Biochemist: Which surface does this nanobody cover on its target, a DUF3303 domain-containing protein from Cyanobacteriota?

Target: MTFYELIWRGEGCGDAADLEEALAFFQELKPKTMDWQAVCADPQYSPTIRRYTSFEAFLDNEDEVETIHPSADLLQRFAPEGPDA

Starting nanobody: DVQLVESGGGLVQAGGSLRLSCAASGFPIRSYITYWGRQAPGKGREWVSGISARLGETAYASSVKGRFTISRDNAKNTLYLQMNNLKPEDTALYYCARILGLSGGELLDYWGQGTQVTVSS

Structure prediction before any mutation:
Amino acid sequence: MTFYELIWRGEGCGDAADLEEALAFFQELKPKTMDWQAVCADPQYSPTIRRYTSFEAFLDNEDEVETIHPSADLLQRFAPEGPDA
Amino acid sequence: DVQLVESGGGLVQAGGSLRLSCAASGFPIRSYITYWGRQAPGKGREWVSGISARLGETAYASSVKGRFTISRDNAKNTLYLQMNNLKPEDTALYYCARILGLSGGELLDYWGQGTQVTVSS
Repeated sequence: MTFYELIWRGEGCGDAADLEEALAFFQELKPKTMDWQAVCADPQYSPTIRRYTSFEAFLDNEDEVETIHPSADLLQRFAPEGPDA
Repeated sequence: DVQLVESGGGLVQAGGSLRLSCAASGFPIRSYITYWGRQAPGKGREWVSGISARLGETAYASSVKGRFTISRDNAKNTLYLQMNNLKPEDTALYYCARILGLSGGELLDYWGQGTQVTVSS
């Protein structure tokens, strides 16, 4: 099973079953005072998704098959709309 | 405060069984990737069995597959390792760990002090 590791502020913060779930998870971590443009411009946050072929591969410290640095535009497409917007 | 406290180790004859427990506090174990590792005398640390956070997917090192079973009880916030058909090669300090992620190409984790398992021939 493909295994997605989620990285926030340089640390692992969870796992996901697919890319959509990973992008949605980052919405819960974003500071309320910042938009995604600001977050992605600040290297201290650095939202990152690493894909591995399996959970065993991750535990074996095998190289990830893909590293995804989602753009601010991509993250904004998964941002929740305001209650009245 | 994060704490991981292992128990259940001991002296056992080859072919025997032990069940290790890891009581976690300061975080819900279902929300983090957790694993059992071990360190034998004169060897580096190696992972033995892991369980993913969200999916609950289990994994086993090839040396223990079919003999060890990882599980967790989210209500008790406790991780378990059932070890069957133990061999002298399984002698090690066993520890549980919570994965923090990668830093500098090295896996960062938060781990307990461990519980000794000694398998006599």

Structural biologist: It covers a strand around target Gly12 and Asp15, and a helix bearing Phe55, Phe58 and Leu59. Structures and binding effects alike are predictions, as none of these binders has been made or assayed. Numbering is sequential along each chain, without an antibody scheme.

Biochemist: What comes of changing binder arginine 54 to asparagine and glutamate 106 to arginine?

Structural biologist: Arg54 in CDR2 forms a salt bridge with target Glu21, while Glu106 in CDR3 has no stable partner. Predicted affinity increases, making this mutant the baseline. Asn54 hydrogen-bonds to the target's Asp15 backbone and touches Phe25; Arg106 bonds to target Asn61 and the helix backbone. Either change could be responsible.

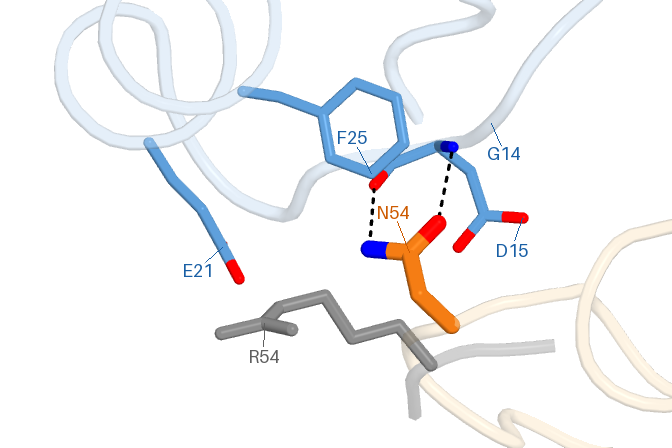
Arginine 54 to asparagine near target Asp15, Glu21 and Phe25, with the old side chain gray, the new orange and target residues blue. Dashes in these pictures mark polar contacts in a single prediction; some don't hold up in repeat predictions, and the text doesn't count them.

Biochemist: And isoleucine 99 to leucine with serine 103 to phenylalanine?

Structural biologist: In CDR3, Ile99 rests against target Phe58, and the Ser103 backbone bonds to target Gly10 and Arg50. Predicted affinity decreases. Leu99 keeps its contact, but Phe103 loses both bonds, and neighboring backbone bonds to target Gly12 and Arg50 disappear, suggesting a displaced loop.

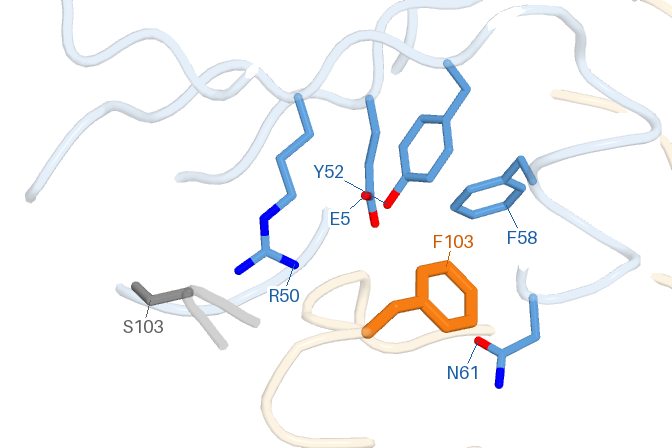
Serine 103 to phenylalanine near target Arg50 and Tyr52, with the old binder overlaid on the new pose.

Biochemist: What about alanine 53 to arginine with glutamate 57 to valine?

Structural biologist: Both lie in CDR2. Ala53 bonds through its backbone to target Asp15; Glu57 touches target Phe55, close to Glu56. The pair increases predicted affinity and joins the baseline. Arg53 lies along the target strand, forming salt bridges with Glu5 and Asp15, while Val57 keeps the Phe55 contact without the charge repulsion. Both plausibly suit this acidic surface.

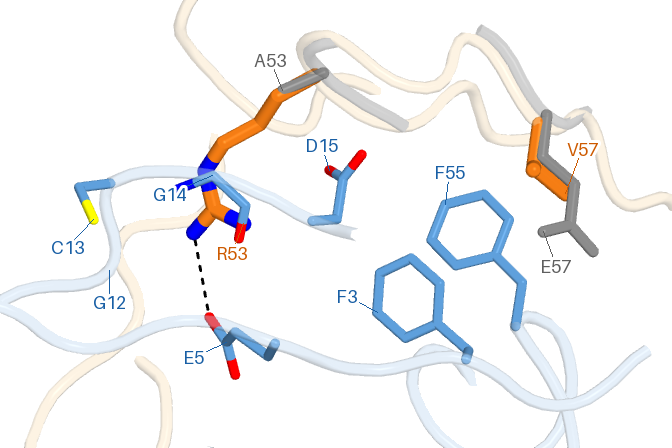
Alanine 53 to arginine and glutamate 57 to valine, with target Glu5, Asp15 and Phe55.

Biochemist: How does asparagine 54 to tyrosine fare with leucine 102 to glutamate?

Structural biologist: Asn54 contacts target Asp15 and Phe25, and the Leu102 backbone in CDR3 bonds to target Arg50. Here predicted affinity decreases. Both replacements only graze the target, so lost hydrogen bonds are a likely cause.

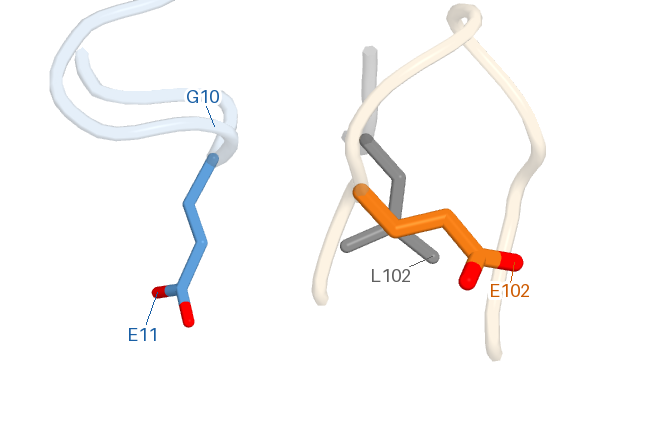
Leucine 102 to glutamate beside target Gly10 and Glu11.

Biochemist: And asparagine 54 to tyrosine alone?

Structural biologist: Asn54 starts with its hydrogen bond to the target's Asp15 backbone. Predicted affinity decreases sharply. Tyr54 touches target Phe25 but lacks that bond, and binder Ser52, Arg53 and Leu55 lose contacts too. The ring probably unsettles CDR2, though the contacts don't explain why the double mutant suffers less.

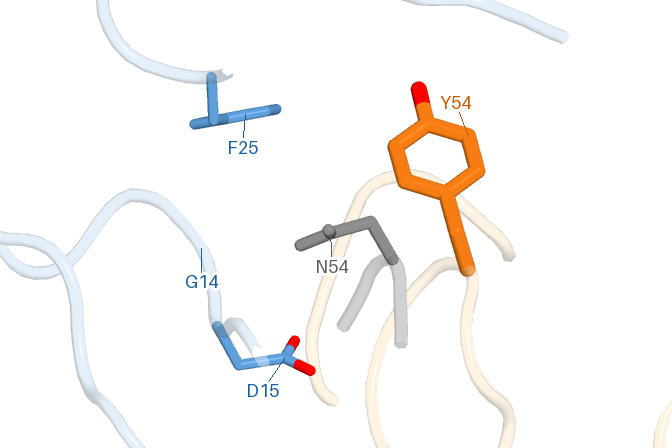
Asparagine 54 to tyrosine near target Gly14, Asp15 and Phe25.

Biochemist: What does glycine 101 to serine do?

Structural biologist: Gly101 in CDR3 pairs backbone to backbone with target Gly12. Predicted affinity increases, and the baseline takes on this change. Ser101 preserves the pairing and adds a hydrogen bond to target Glu5, against which binder Arg53 now also rests. A small hydroxyl seems to reach the acid without disturbing the backbone.

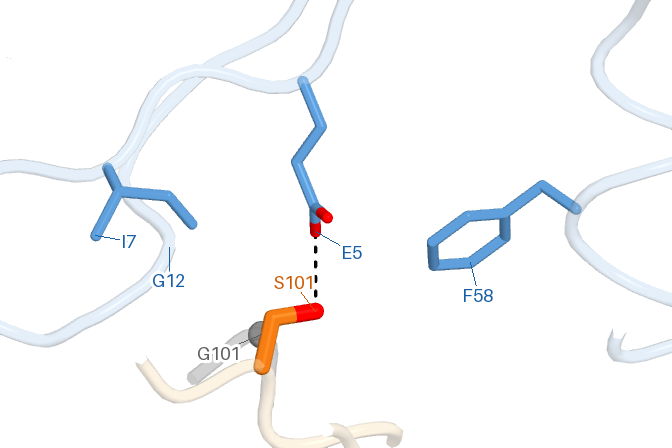
Glycine 101 to serine with target Glu5 and Gly12.

Biochemist: Suppose we change arginine 106 to serine?

Structural biologist: Arg106 lies against target Tyr52 and Phe58, bonding to Asn61 and the backbones of Phe58 and Glu62. Predicted affinity is essentially unchanged, so the baseline stands. Ser106 makes no lasting contact, but binder Leu107 now meets target Phe58, which may compensate.

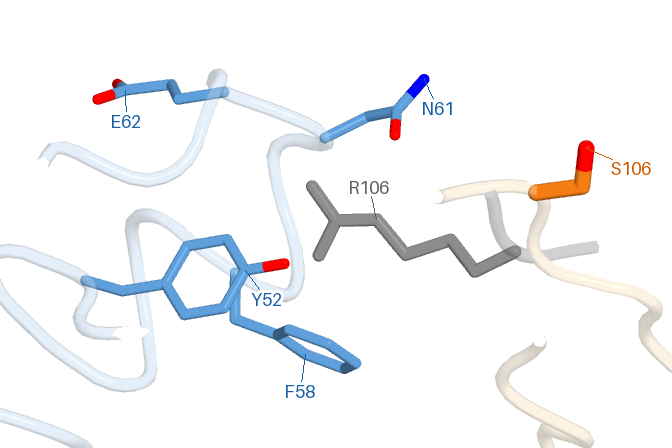
Arginine 106 to serine near target Tyr52, Phe58 and Asn61.

Biochemist: How about leucine 55 to phenylalanine with serine 103 to histidine?

Structural biologist: Leu55 in CDR2 covers target Asp15 through Ala17, with a backbone bond to Asp15; Ser103 bonds to target Gly10 and Arg50. Together the changes decrease predicted affinity. The phenylalanine loses the Asp15 bond and Ala17 contact, and the histidine loses the Gly10 bond. Either ring might pull its backbone out of position.

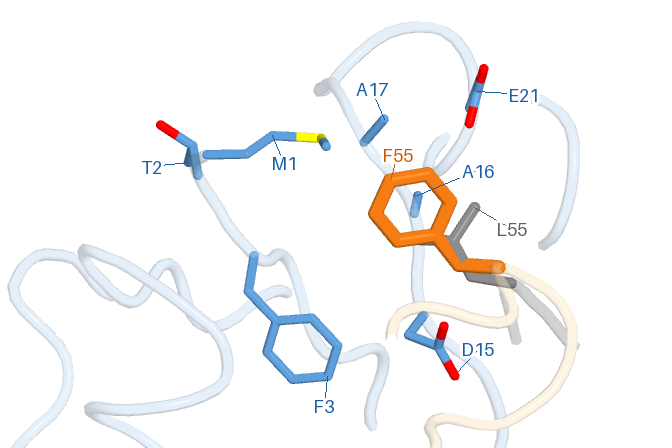
Leucine 55 to phenylalanine beside target Asp15, Ala16 and Ala17.

Biochemist: And isoleucine 33 to proline with arginine 53 to glycine?

Structural biologist: Ile33 in CDR1 touches target Phe55 and Phe58, while Arg53 bridges target Glu5 and Asp15. Predicted affinity decreases. Pro33 still meets both rings, but Gly53 retains only a backbone bond to Asp15. The missing salt bridges are a plausible cause, though proline may contribute.

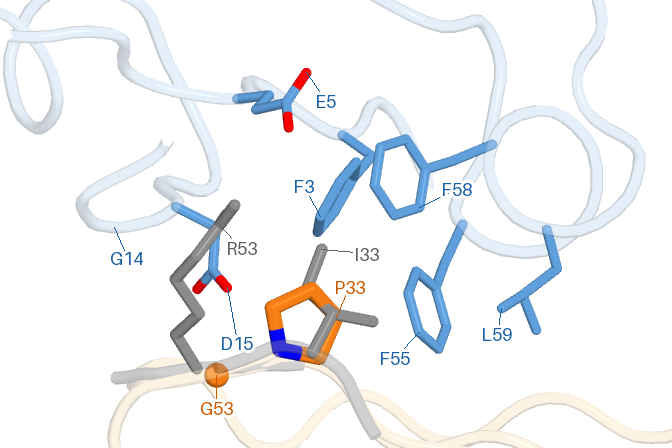
Arginine 53 to glycine and isoleucine 33 to proline, with target Glu5, Asp15, Phe55 and Phe58.

Biochemist: What happens with arginine 106 to histidine?

Structural biologist: Arg106 engages the target patch around Tyr52, Phe58 and Asn61. Predicted affinity stays about level, and arginine remains in the baseline. His106 finds no consistent partner, suggesting that arginine's extensive contacts add little net binding.

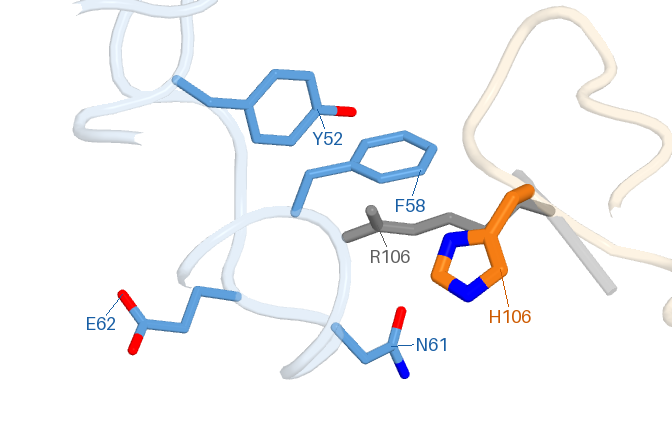
Arginine 106 to histidine near target Tyr52, Phe58 and Asn61.

Biochemist: And isoleucine 51 to methionine?

Structural biologist: Ile51 in CDR2 only brushes target Phe55. Predicted affinity hardly moves, so the change is dropped. Met51 is just as peripheral, which probably explains the indifference.

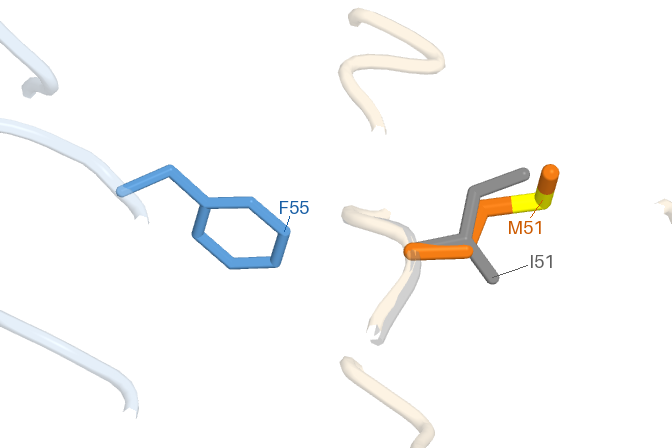
Isoleucine 51 to methionine beside target Phe55.

Biochemist: What about arginine 53 to glycine by itself?

Structural biologist: Arg53 stretches along target Gly12 through Asp15 and pairs with both Glu5 and Asp15. Removing its side chain decreases predicted affinity. Gly53 keeps just the backbone bond, and binder Arg106 also loses contacts. This isolates the value of Arg53, which likely comes from both charge and reach.

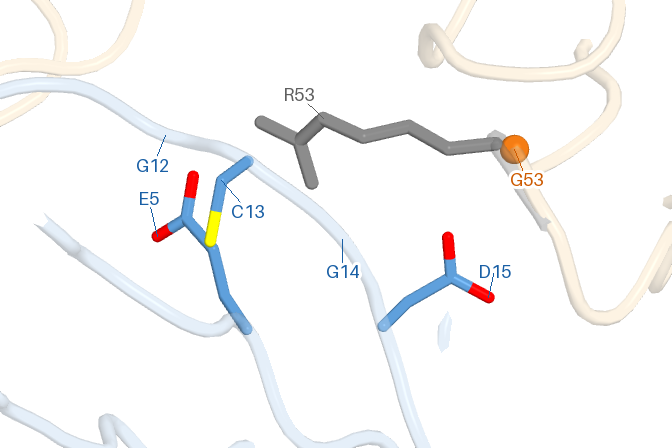
Arginine 53 to glycine with target Glu5 and Gly12 through Asp15.

Biochemist: How does alanine 59 to leucine fare with arginine 106 to histidine?

Structural biologist: Ala59 in CDR2 sits against target Phe55 and Glu56, and Arg106 against target Tyr52 and Phe58. For this mutant, predicted affinity decreases. The leucine keeps alanine's partners, His106 disengages, and binder Ser52 loses its bond to target Asp15. Since histidine alone is tolerated, leucine's bulk is suspect, by itself or in combination.

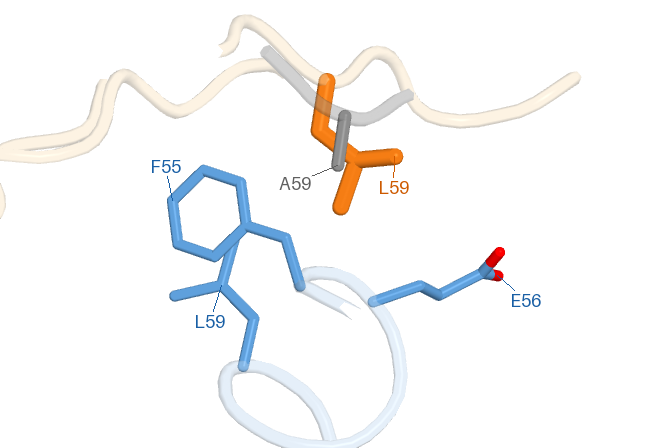
Alanine 59 to leucine near target Phe55, Glu56 and Leu59.

Biochemist: And alanine 59 to valine?

Structural biologist: Ala59 again faces target Phe55 and Glu56. There is no appreciable shift in predicted affinity, and alanine stays. Val59 touches the same residues, so a little extra bulk apparently fits without helping.

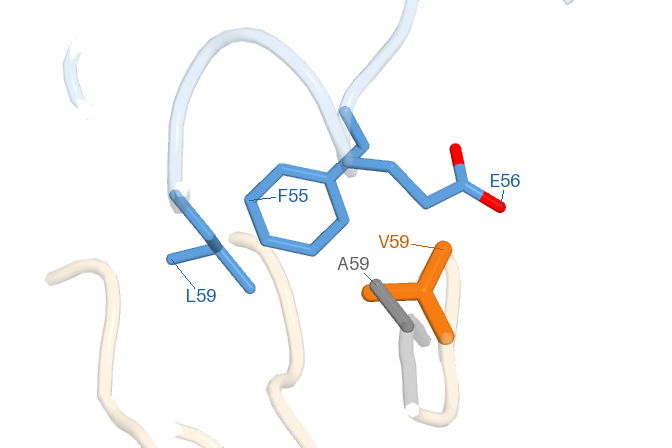
Alanine 59 to valine beside target Phe55 and Glu56.

Biochemist: What does serine 103 to tyrosine do?

Structural biologist: Ser103 uses its backbone to bond to target Gly10 and Arg50. Predicted affinity is much the same, leaving the baseline as it is. Tyr103 keeps the Arg50 bond, rests against target Ile7, Gly10 and Thr48, and bonds to target Ser46. Those gains may offset the lost Gly10 bond, so a ring can be accommodated here.

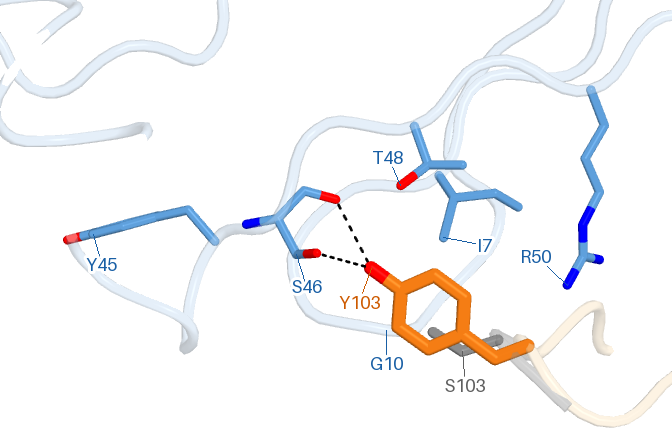
Serine 103 to tyrosine among target Ile7, Gly10, Ser46, Thr48 and Arg50.

Biochemist: And valine 57 to leucine?

Structural biologist: Val57 leans on target Phe55. Predicted affinity holds roughly steady, and valine is retained. Leu57 additionally reaches target Met1 and Phe3, but the wider contact seems to add little.

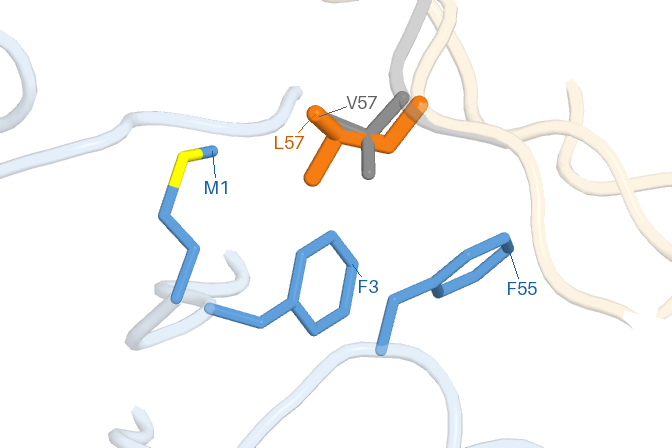
Valine 57 to leucine with target Met1, Phe3 and Phe55.

Biochemist: Which design comes out best overall?

Structural biologist: The one combining alanine 53 to arginine, arginine 54 to asparagine, glutamate 57 to valine, glycine 101 to serine and glutamate 106 to arginine. Its predicted affinity increases greatly over the start, and its interface is confidently modelled.

Final nanobody: DVQLVESGGGLVQAGGSLRLSCAASGFPIRSYITYWGRQAPGKGREWVSGISRNLGVTAYASSVKGRFTISRDNAKNTLYLQMNNLKPEDTALYYCARILSLSGGRLLDYWGQGTQVTVSS

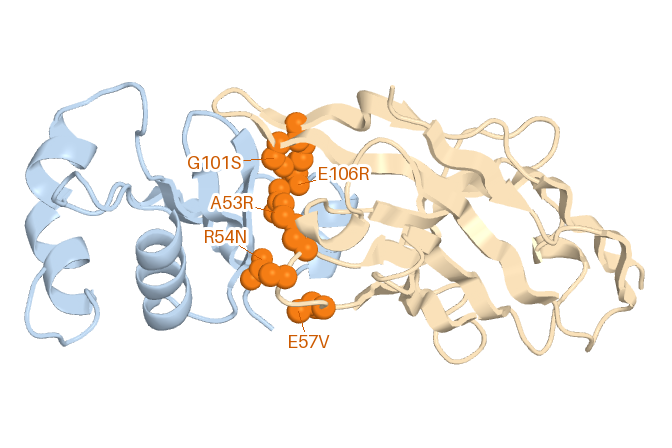
The whole final complex, with the target pale blue, the binder pale orange and side chains differing from the start as orange spheres.

Biochemist: So what does this target want from a binder?

Structural biologist: The predictions favor polar partners for its acidic strands: arginine at binder position 53 for target Glu5 and Asp15, a compact asparagine at 54 for the Asp15 backbone, and serine at 101 for Glu5. They also favor preserving the backbone bonds from binder positions 55 and 101 through 103.

Against the target helix, the modelled interface uses the binder's hydrophobic Ile33, Trp47, Val57 and Ile99, with a small residue at 59. Binder positions 51 and 106 tolerate the single changes made to the later baseline. The predictions argue against tyrosine at 54 and glycine at 53 and, less certainly, against leucine at 59, an acid at 57, and bulky replacements that cost backbone bonds without making up for them.